The target is a DUF2125 domain-containing protein from Bauldia, possibly just one domain of it. Its site combines largely hydrophobic strands with neighboring helices and loops, and the binder is a 69-residue minibinder. All structures and binding effects described here are computed predictions, not measurements.

Target sequence: MSLKLHSIALGSAALCFAFGAGQALAADANAIADALVAAMQSNDKSTAKYDGATAIGDDVTITGFSATNPKGGVISIPTITIANAQPRDAGGFTASAMTFDNGTVVDEDTNVAWQMGSLKDATVPSPAEIKAKAHILPFTQVTVSGLSIAGGDLPAPLDIASIGVALDVDAEGNPRDFDLKVASINIPPAVFAQDPQQKAILDELGYTSGFMVNLDIAGAYESEGDEVTLRTFTLDAADVGKLAVTGKFNGISLGDMAQGAEPGDAGKNGALEALTIRFDNAGVVERVLDMQAKMMGVDRAAVVAQFGGALPFMLNFIGNPPFQDKLAKAGAAFLNDPQSITIAVNPDQPKKFEEIMGIANQAPQTLPDVLSVDVTANN

Starting binder, the first working design: ERFFSRIFPGVKNPFKKNVLDFLNKIEDFLGPEFLEKIYSIWKKTMSVVLMFANFGKGSDAFDLKSYKF

The predicted pose of the binder on its target:
């Protein structure tokens, strides 16, 4: 129950008795909720509101939260919980955790809904800090589960089991570590069914129930040397295959990007140290080979023999016979036993992006040698 | 034929007609319309990820079409 300001004007005798009452042991729930509203109203055309706020100790519960963005998009969260809410001297608050279950966003023709949401180590900045684009880490971890994305050009909803983001920064506010997990992106078969040719191919391959995809991205930044490490980039489609990328780069100024530099400017002195691109087959290769074998009236081994025999001739356009031999051997081995294929880029010294692009324009056939590119199958 | 020539320019085609017909079928499947569908799904998914990652930016966080890829 909120108290209005006009109830505060009760007189000096009431103040004397209030002086003897214990100190406020609970957070000011409306002050915390008002700080959240103020942060969400950072734009002149934005609005935000809530129906009620209550506190038990430093734990605040906000009911009926909604906000609009300048384009008329709406976020609605029936209940927000805020654990260990602490007002900040600069305005806003910190919290050890927040929850935002059963939320929705409607933005133009796109509808997003989720069942569960939580943040860890939250900082809600003041409106002035948001307008100034202050370097404030909003959380160390966010987790959202039971998501659905609907509307627009989607013939049926995209269902996502969970999204997780973990963030860490150094003392200067530069990114130190980043982890993204998007689990079980369910692409409905209706996405492909409106194109009869695509549907026919997918039916022949046995992909009749859509696809389930997992995305994982993890990386780190070391301020000494401006080094970026991509530890993980995996895109894993169940019963199809997995793409995995790793990389190391230097001369990437993420501090400049945090201060508003364009990504191209931040990487203008960038260099490639290492890159690995790997595909792990999870059934698609056999299904494609078997579909061709059926069309030809032969077995899979005959299809593999024909493609493997043609592969050296197909690679002649590259203009690099040693690399063509590596690629042909790896390709043939992969077709014969389709487990994995890996491209590894490990130059003996870091190569500037500008140098790589210059070679790509002048003598692209030399890039496998300049970058020490290797291609292997089934490692 | 067009799949082979697109992927391997300047190379005489070593494949029989049935293999060429299959390769053309695969090229039609992986064409711009398929790639546009994949990109649309990627864009929607990543826009939602970025919305949650940018909750500290106030109401701009849920301007889903503002995220570029």
């Amino acid at each position: 129950m909120s108290l209005k300001l006009h109830s505060i004007a009760l007189g000096s005798a009431a103040l004397c008795f209030a002086f003897g009452a214990g100190q406020a042991l609970a957070a000011d729930a409306n002050a915390i909720a008002d700080a959240l509203v103020a942060a969400m109203q950072s734009n002149d055309k934005s609005t935000a509101k809530y129906d009620g706020a209550t506190a038990i100790g430093d734990d605040v519960t906000i009911t009926g939260f909604s906000a609009t963005n300048p384009k008329g998009g709406v976020i609605s969260i029936p209940t927000i919980t805020i654990a260990n809410a602490q007002p900040r001297d600069a305005g806003g608050f910190t919290a050890s955790a927040m929850t935002f279950d059963n939320g929705t966003v409607v933005d133009e023709d796109t509808n997003v809904a989720w069942q569960m949401g939580s943040l860890k180590d939250a900082t809600v900045p003041s409106p002035a800090e948001i307008k100034a684009k202050a370097h404030i880490l909003p959380f160390t971890q966010v987790t959202v589960s039971g998501l659905s994305i609907a509307g627009g050009d989607l013939p049926a909803p995209l269902d996502i089991a969970s999204i997780g983001v973990a963030l860490d920064v150094d003392a200067e506010g530069n990114p130190r570590d980043f982890d993204l997990k998007v689990a079980s992106i369910n692409i409905p078969p209706a996405v492909f069914a409106q194109d009869p040719q695509q549907k026919a191919i997918l039916d022949e391959l046995g992909y009749t129930s859509g696809f389930m995809v997992n995305l994982d991205i993890a990386g780190a930044y070391e301020s000494e040397g401006d080094e970026v490490t991509l530890r993980t980039f995996t895109l894993d489609a169940a019963d199809v295959g997995k793409l995995a990328v790793t990389g190391k780069f230097n001369g990437i100024s993420l501090g400049d990007m945090a201060q508003g530099a364009e990504p191209g400017d931040a990487g203008k002195n960038g260099a490639l140290e290492a890159l690995t691109i790997r595909f792990d087959n999870a059934g698609v290769v056999e299904r494609v080979l078997d579909m061709q074998a059926k069309m030809m009236g032969v077995d899979r081994a005959a299809v593999v023999a024909q493609f493997g025999g043609a592969l050296p001739f197909m690679l002649n356009f590259i203009g690099n016979p040693p690399f063509q031999d590596k690629l042909a051997k790896a390709g043939a081995a992969f077709l014969n036993d389709p487990q994995s294929i890996t491209i590894a880029v490990n130059p003996d010294q870091p190569k500037k992006f500008e140098e790589i692009m210059g070679i790509a324009n002048q003598a692209p056939q030399t890039l496998p040698d300049v970058l020490s590119v290797d291609v292997t199958a089934n490692n | 034929e067009r799949f082979f020539s697109r992927i391997f320019p300047g190379v005489k085609n070593p494949f029989k007609k049935n293999v060429l017909d299959f390769l053309n079928k695969i090229e039609d499947f992986l064409g711009p319309e398929f790639l546009e569908k994949i990109y649309s799904i990627w864009k929607k998914t990543m826009s939602v990820v970025l919305m949650f990652a940018n909750f500290g930016k106030g109401s701009d966080a849920f301007d889903l079409k503002s995220y570029k890829f």

Mutated residues always belong to the binder, and the residues they touch belong to the target.

Problem: Lys25 rests on Ile201, while Lys37 touches Val191 and hydrogen-bonds to Gln198. What do K25E and K37Y do?

Solution: Predicted affinity decreases. Glu25 meets Met295 and Tyr37 meets Phe192. Losing the hydrogen bond may outweigh the new aromatic contact.

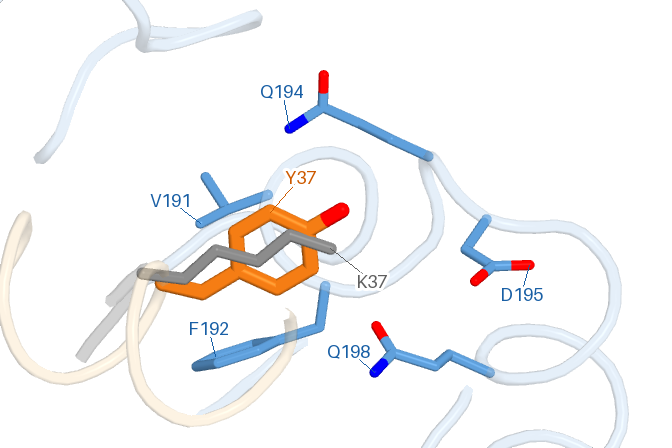
K37Y near target Val191, Phe192 and Gln198, with the old side chain gray, the new one orange and target residues blue. The close-ups each come from a single predicted structure, whose polar contacts are dashed; the text counts only contacts that most of the models share.

Problem: Asp28 grazes Gln197, Thr45 lightly touches Ile149, Leu158 and Ile160, and Lys65 lies against Glu108. How does D28H, T45E, K65R fare?

Solution: Computed binding falls sharply, and the binder cannot be placed reliably. Putting Glu45's charge among hydrophobic side chains is the likeliest cause.

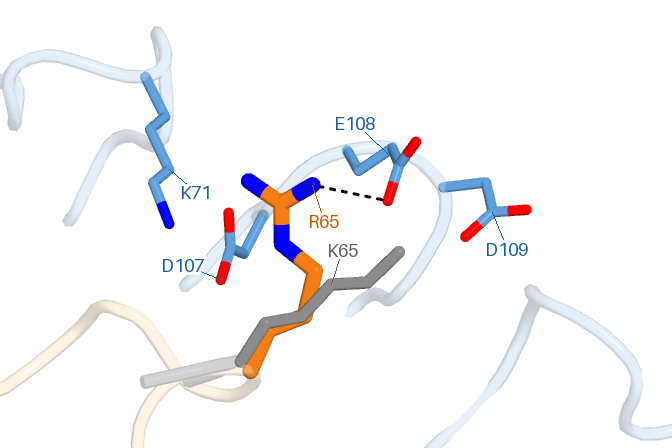
K65R near target Asp107 and Glu108.

Problem: Glu33 sits near the like-charged Asp195, Val48 touches Val112 and Ile149, and Phe52 nestles among Phe100, Trp114, Val144, Leu147 and Ile163. What follows from E33M, V48P and F52D?

Solution: They are predicted to be strongly deleterious, leaving the binding geometry uncertain. Proline may disrupt the binder's third helix, and aspartate suits a hydrophobic pocket poorly.

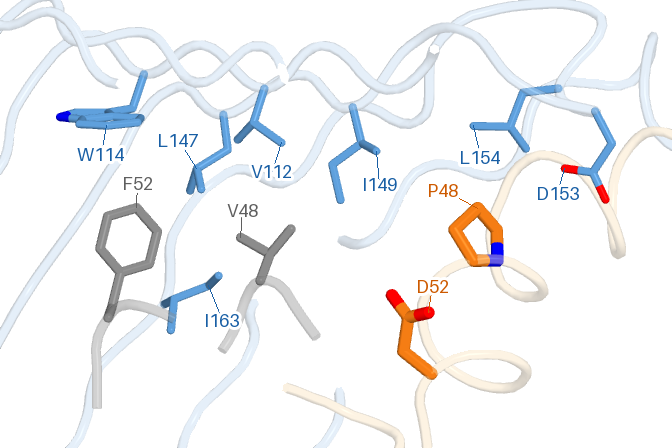
F52D and V48P, overlaid on the earlier pose, near target Val112, Trp114 and Leu147.

Problem: Asp63 forms a salt bridge with Lys71 but lies near Asp107. Leu64 touches Thr110 and Asp107, making a backbone hydrogen bond to the latter. What about D63H with L64K?

Solution: Predicted affinity decreases greatly, and no dependable arrangement emerges. Giving up the salt bridge and the leucine's packing probably loosens this binder loop.

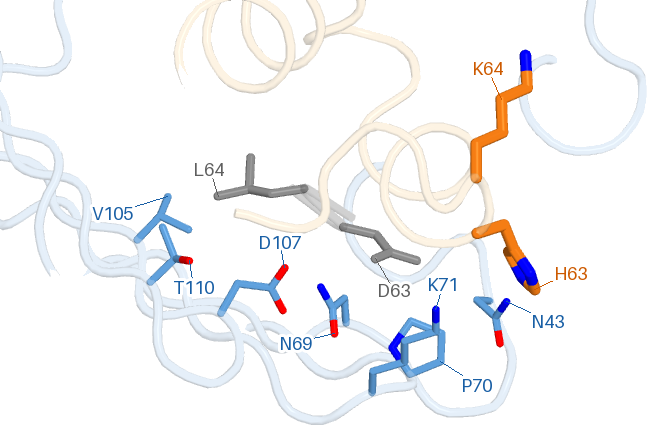
D63H and L64K, overlaid on the earlier pose, near target Lys71, Asp107 and Thr110.

Problem: Ile38 touches Phe192, Phe52 occupies its pocket, and Ser59 rests on Asn69 and hydrogen-bonds to Ser46. How do I38A, F52W and S59D compare?

Solution: The design comes out far behind in the prediction, with no trustworthy placement. Alanine may leave a gap, tryptophan may crowd the pocket, or aspartate may spoil the hydrogen bond.

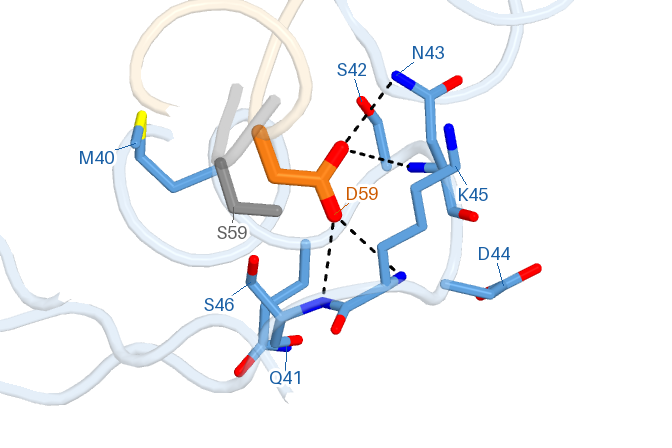
S59D near target Asp44 and Ser46.

Problem: Ser40 has no lasting contact, and Phe55 leans on Phe100. What happens with S40R and F55K?

Solution: Computed binding goes down steeply, and the complex is poorly defined. Replacing an aromatic contact with a charge could explain this, though Arg40 may contribute.

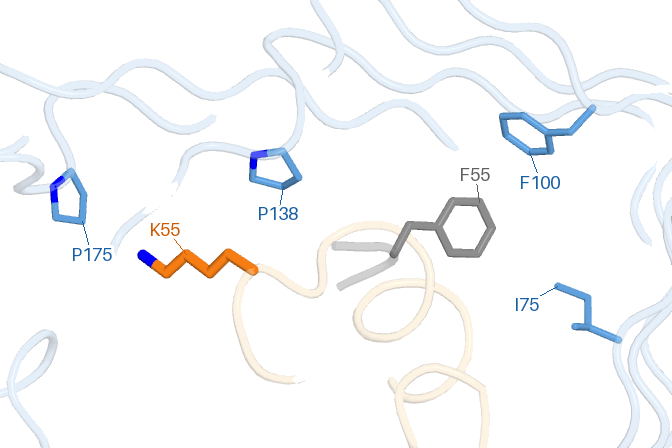
F55K, overlaid on the earlier pose, near target Ile75 and Phe100.

Problem: Phe4 touches Met314, Asn18 grazes Gln292 and Met296, and Phe22 sits among Val288, Met291, Gln292, Met295 and Phe307. What do F4M, N18T and F22Y do?

Solution: Predicted affinity increases, and this becomes the working design. Met4 has no regular partner, but Thr18 and Tyr22 settle on Phe317, and Tyr22 also touches Met314 and hydrogen-bonds to its backbone. Binder Phe15 reaches Phe317, Phe8 lets go, and Asn13 hydrogen-bonds to the backbones of target Ala360 and Asn361. Tyrosine's hydroxyl may help anchor the second helix, but no mutation is tested alone.

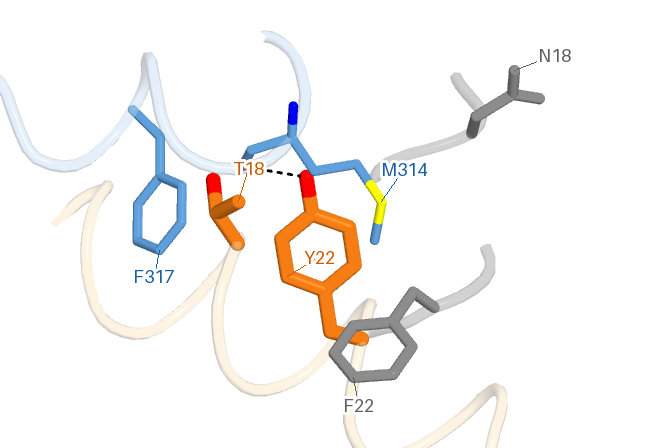
F22Y and N18T near target Met314 and Phe317, with the old binder overlaid on the new pose.

Problem: Glu33 now grazes Gln198, and Lys44 rests on Leu154. What is the effect of E33K and K44M?

Solution: The pair is predicted to be deleterious. Lys33 only brushes Asp195 and Gln198, and Met44 adds Ile149, while binder Asn13 loses its hydrogen bonds. Lysine at 44 may better suit the nearby acidic target residue Asp153.

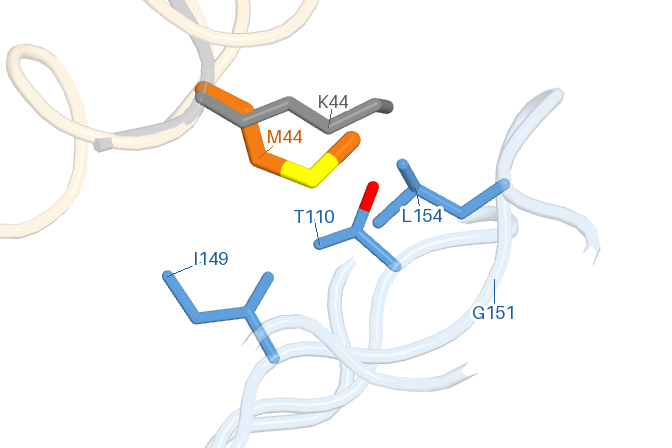
K44M near target Ile149 and Leu154.

Problem: Phe55 touches Phe100 and Leu119, Leu64 holds Asp107 and Thr110, and Lys65 forms a salt bridge with Glu108. How does F55L, L64A, K65P fare?

Solution: Computed binding drops a long way. Leu55 moves to Phe139, Ala64 and Pro65 have no stable contacts, and binder Phe52 and Phe62 each lose some packing. The loop appears to lose much of its grip.

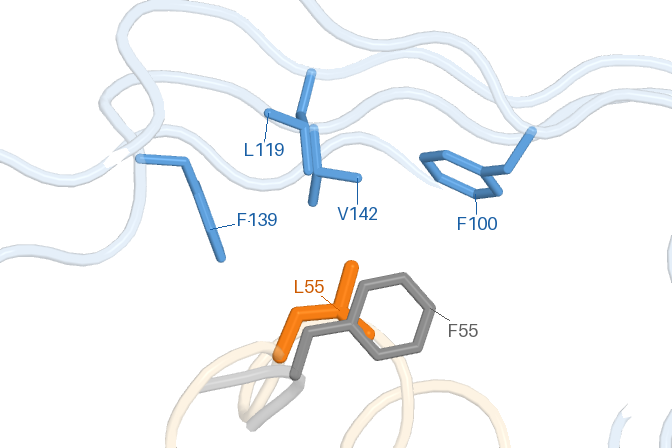
F55L near target Phe100, Leu119 and Phe139.

Problem: Thr18 lies on Phe317, Lys57 grazes Ser42 and Ile130, and Asp60 grazes Asn43 and Pro70. What follows from T18K, K57R and D60E?

Solution: The design comes out behind in the prediction. Lys18 merely brushes Met295, Arg57 brushes Ile130, and Glu60 makes no lasting contact. Binder Asn13 also loses its bond to Asn361. A long, charged residue at 18 probably fits Phe317 less well than threonine.

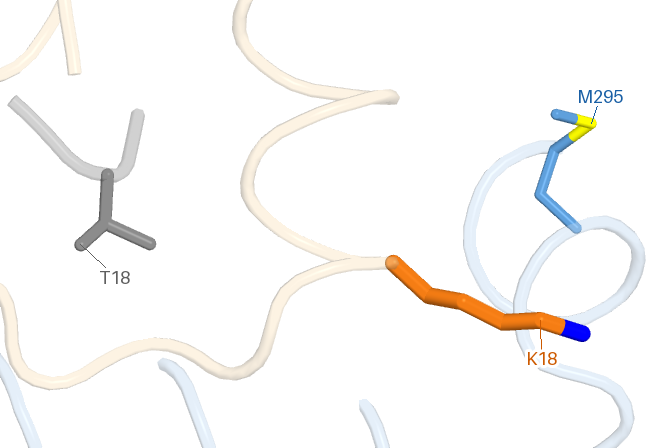
T18K near target Met295, with the old binder overlaid on the new pose.

Problem: Val11 has no regular partner, Phe55 touches Phe100 and Leu119, and Phe62 is surrounded by residues including Met40, Ala67, Ile75 and Val105. What about V11P, F55I and F62D?

Solution: Predicted affinity decreases, and the binder shifts. Pro11 grazes Asn361, Ile55 moves to Phe139, Asp62 is disengaged, and binder Ser59 loses its contacts. Emptying the Phe62 pocket is a plausible cause.

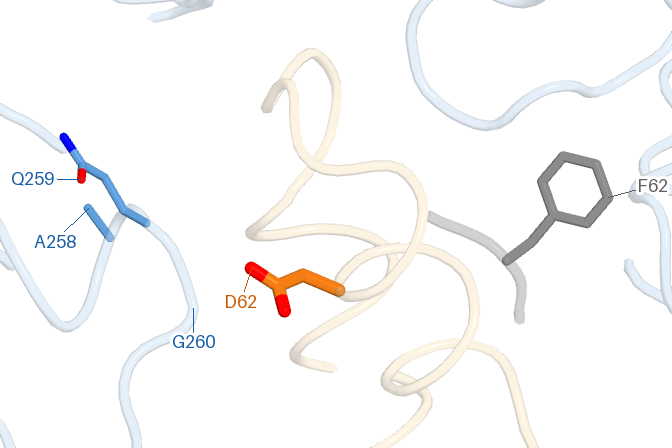
F62D near target Ala258, Gln259 and Gly260, with the old binder overlaid on the new pose.

Problem: Phe15 touches Phe317, Ile318 and Pro364, while Asp28 and Glu33 graze Gln197 and Gln198, respectively. What do F15L, D28E and E33Y do?

Solution: Computed binding goes down. Glu28 gains a backbone hydrogen bond to Gln197 and Tyr33 stays peripheral, but Leu15 keeps only Phe317, which binder Val19 loses. Leucine may be too small to span this patch.

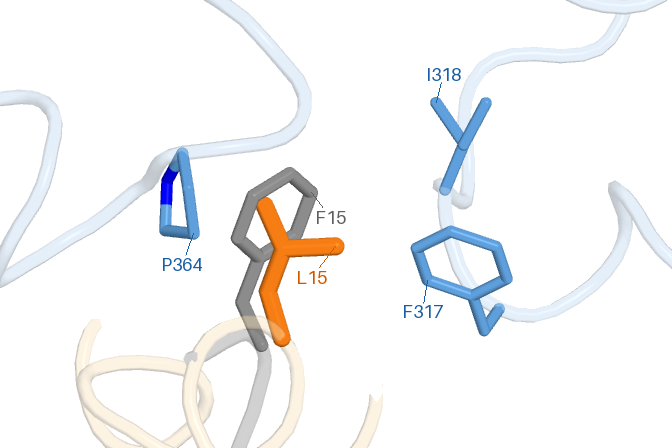
F15L near target Phe317, Ile318 and Pro364.

Problem: Lys12 has no lasting contact, and Pro32 makes a backbone hydrogen bond to Gln198. How do K12D and P32Q compare?

Solution: They are predicted to be beneficial and join the working design. Asp12 only brushes Asn361 and Gln32 has no stable partner, so the contacts do not explain the gain.

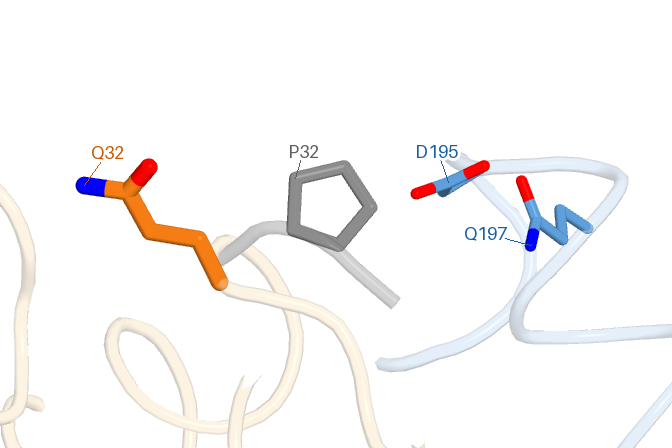
P32Q near target Asp195 and Gln197.

Problem: Val49 touches Ile163 and Leu180, Ala53 grazes Pro138 and Phe139, and Lys57 grazes Ser42 and Ile130. What happens with V49T, A53I and K57R?

Solution: The design comes out behind in the prediction. Thr49 keeps valine's partners, Ile53 meets Phe139 and Val165, and Arg57 touches Pro125 and Pro138 and hydrogen-bonds to the Ile136 backbone. However, binder Phe15 leaves Phe317 and Ile318. That loss, or a hydroxyl in hydrophobic surroundings at 49, may outweigh the additions.

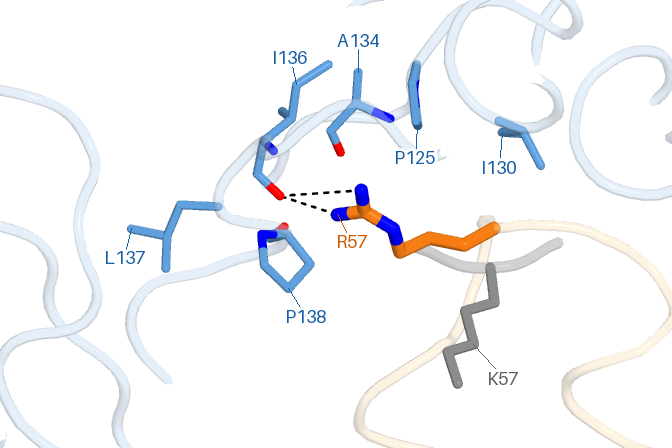
K57R near target Pro125, Ile136 and Pro138.

The best design carries F4M, K12D, N18T, F22Y and P32Q. It has a confidently modelled interface and comes out far ahead of the start in the prediction.

Final binder: ERFMSRIFPGVDNPFKKTVLDYLNKIEDFLGQEFLEKIYSIWKKTMSVVLMFANFGKGSDAFDLKSYKF

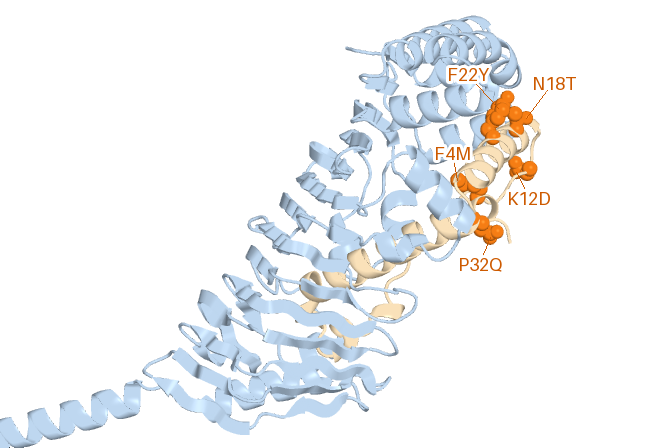
The final complex, with the target pale blue, the binder pale orange and side chains that differ from the start as orange spheres.

Because the mutations come in groups, lessons about single positions are inferences. The predictions favor phenylalanine at binder positions 52, 55 and 62 against the target's hydrophobic strands, supported by aliphatic Ile38, Val48, Val49 and Leu64. On the second helix, they favor Phe15, compact Thr18 and hydrogen-bonding Tyr22 around target Phe317. Among polar binder residues, they favor keeping Lys37 and Lys44 near target Asp153, Ser59 near Ser46, Asp63 near Lys71 and Lys65 near Glu108. They argue against charges at binder positions 45, 52, 55 and 62, proline in the middle of the third helix, and trading established packing for extra contacts elsewhere.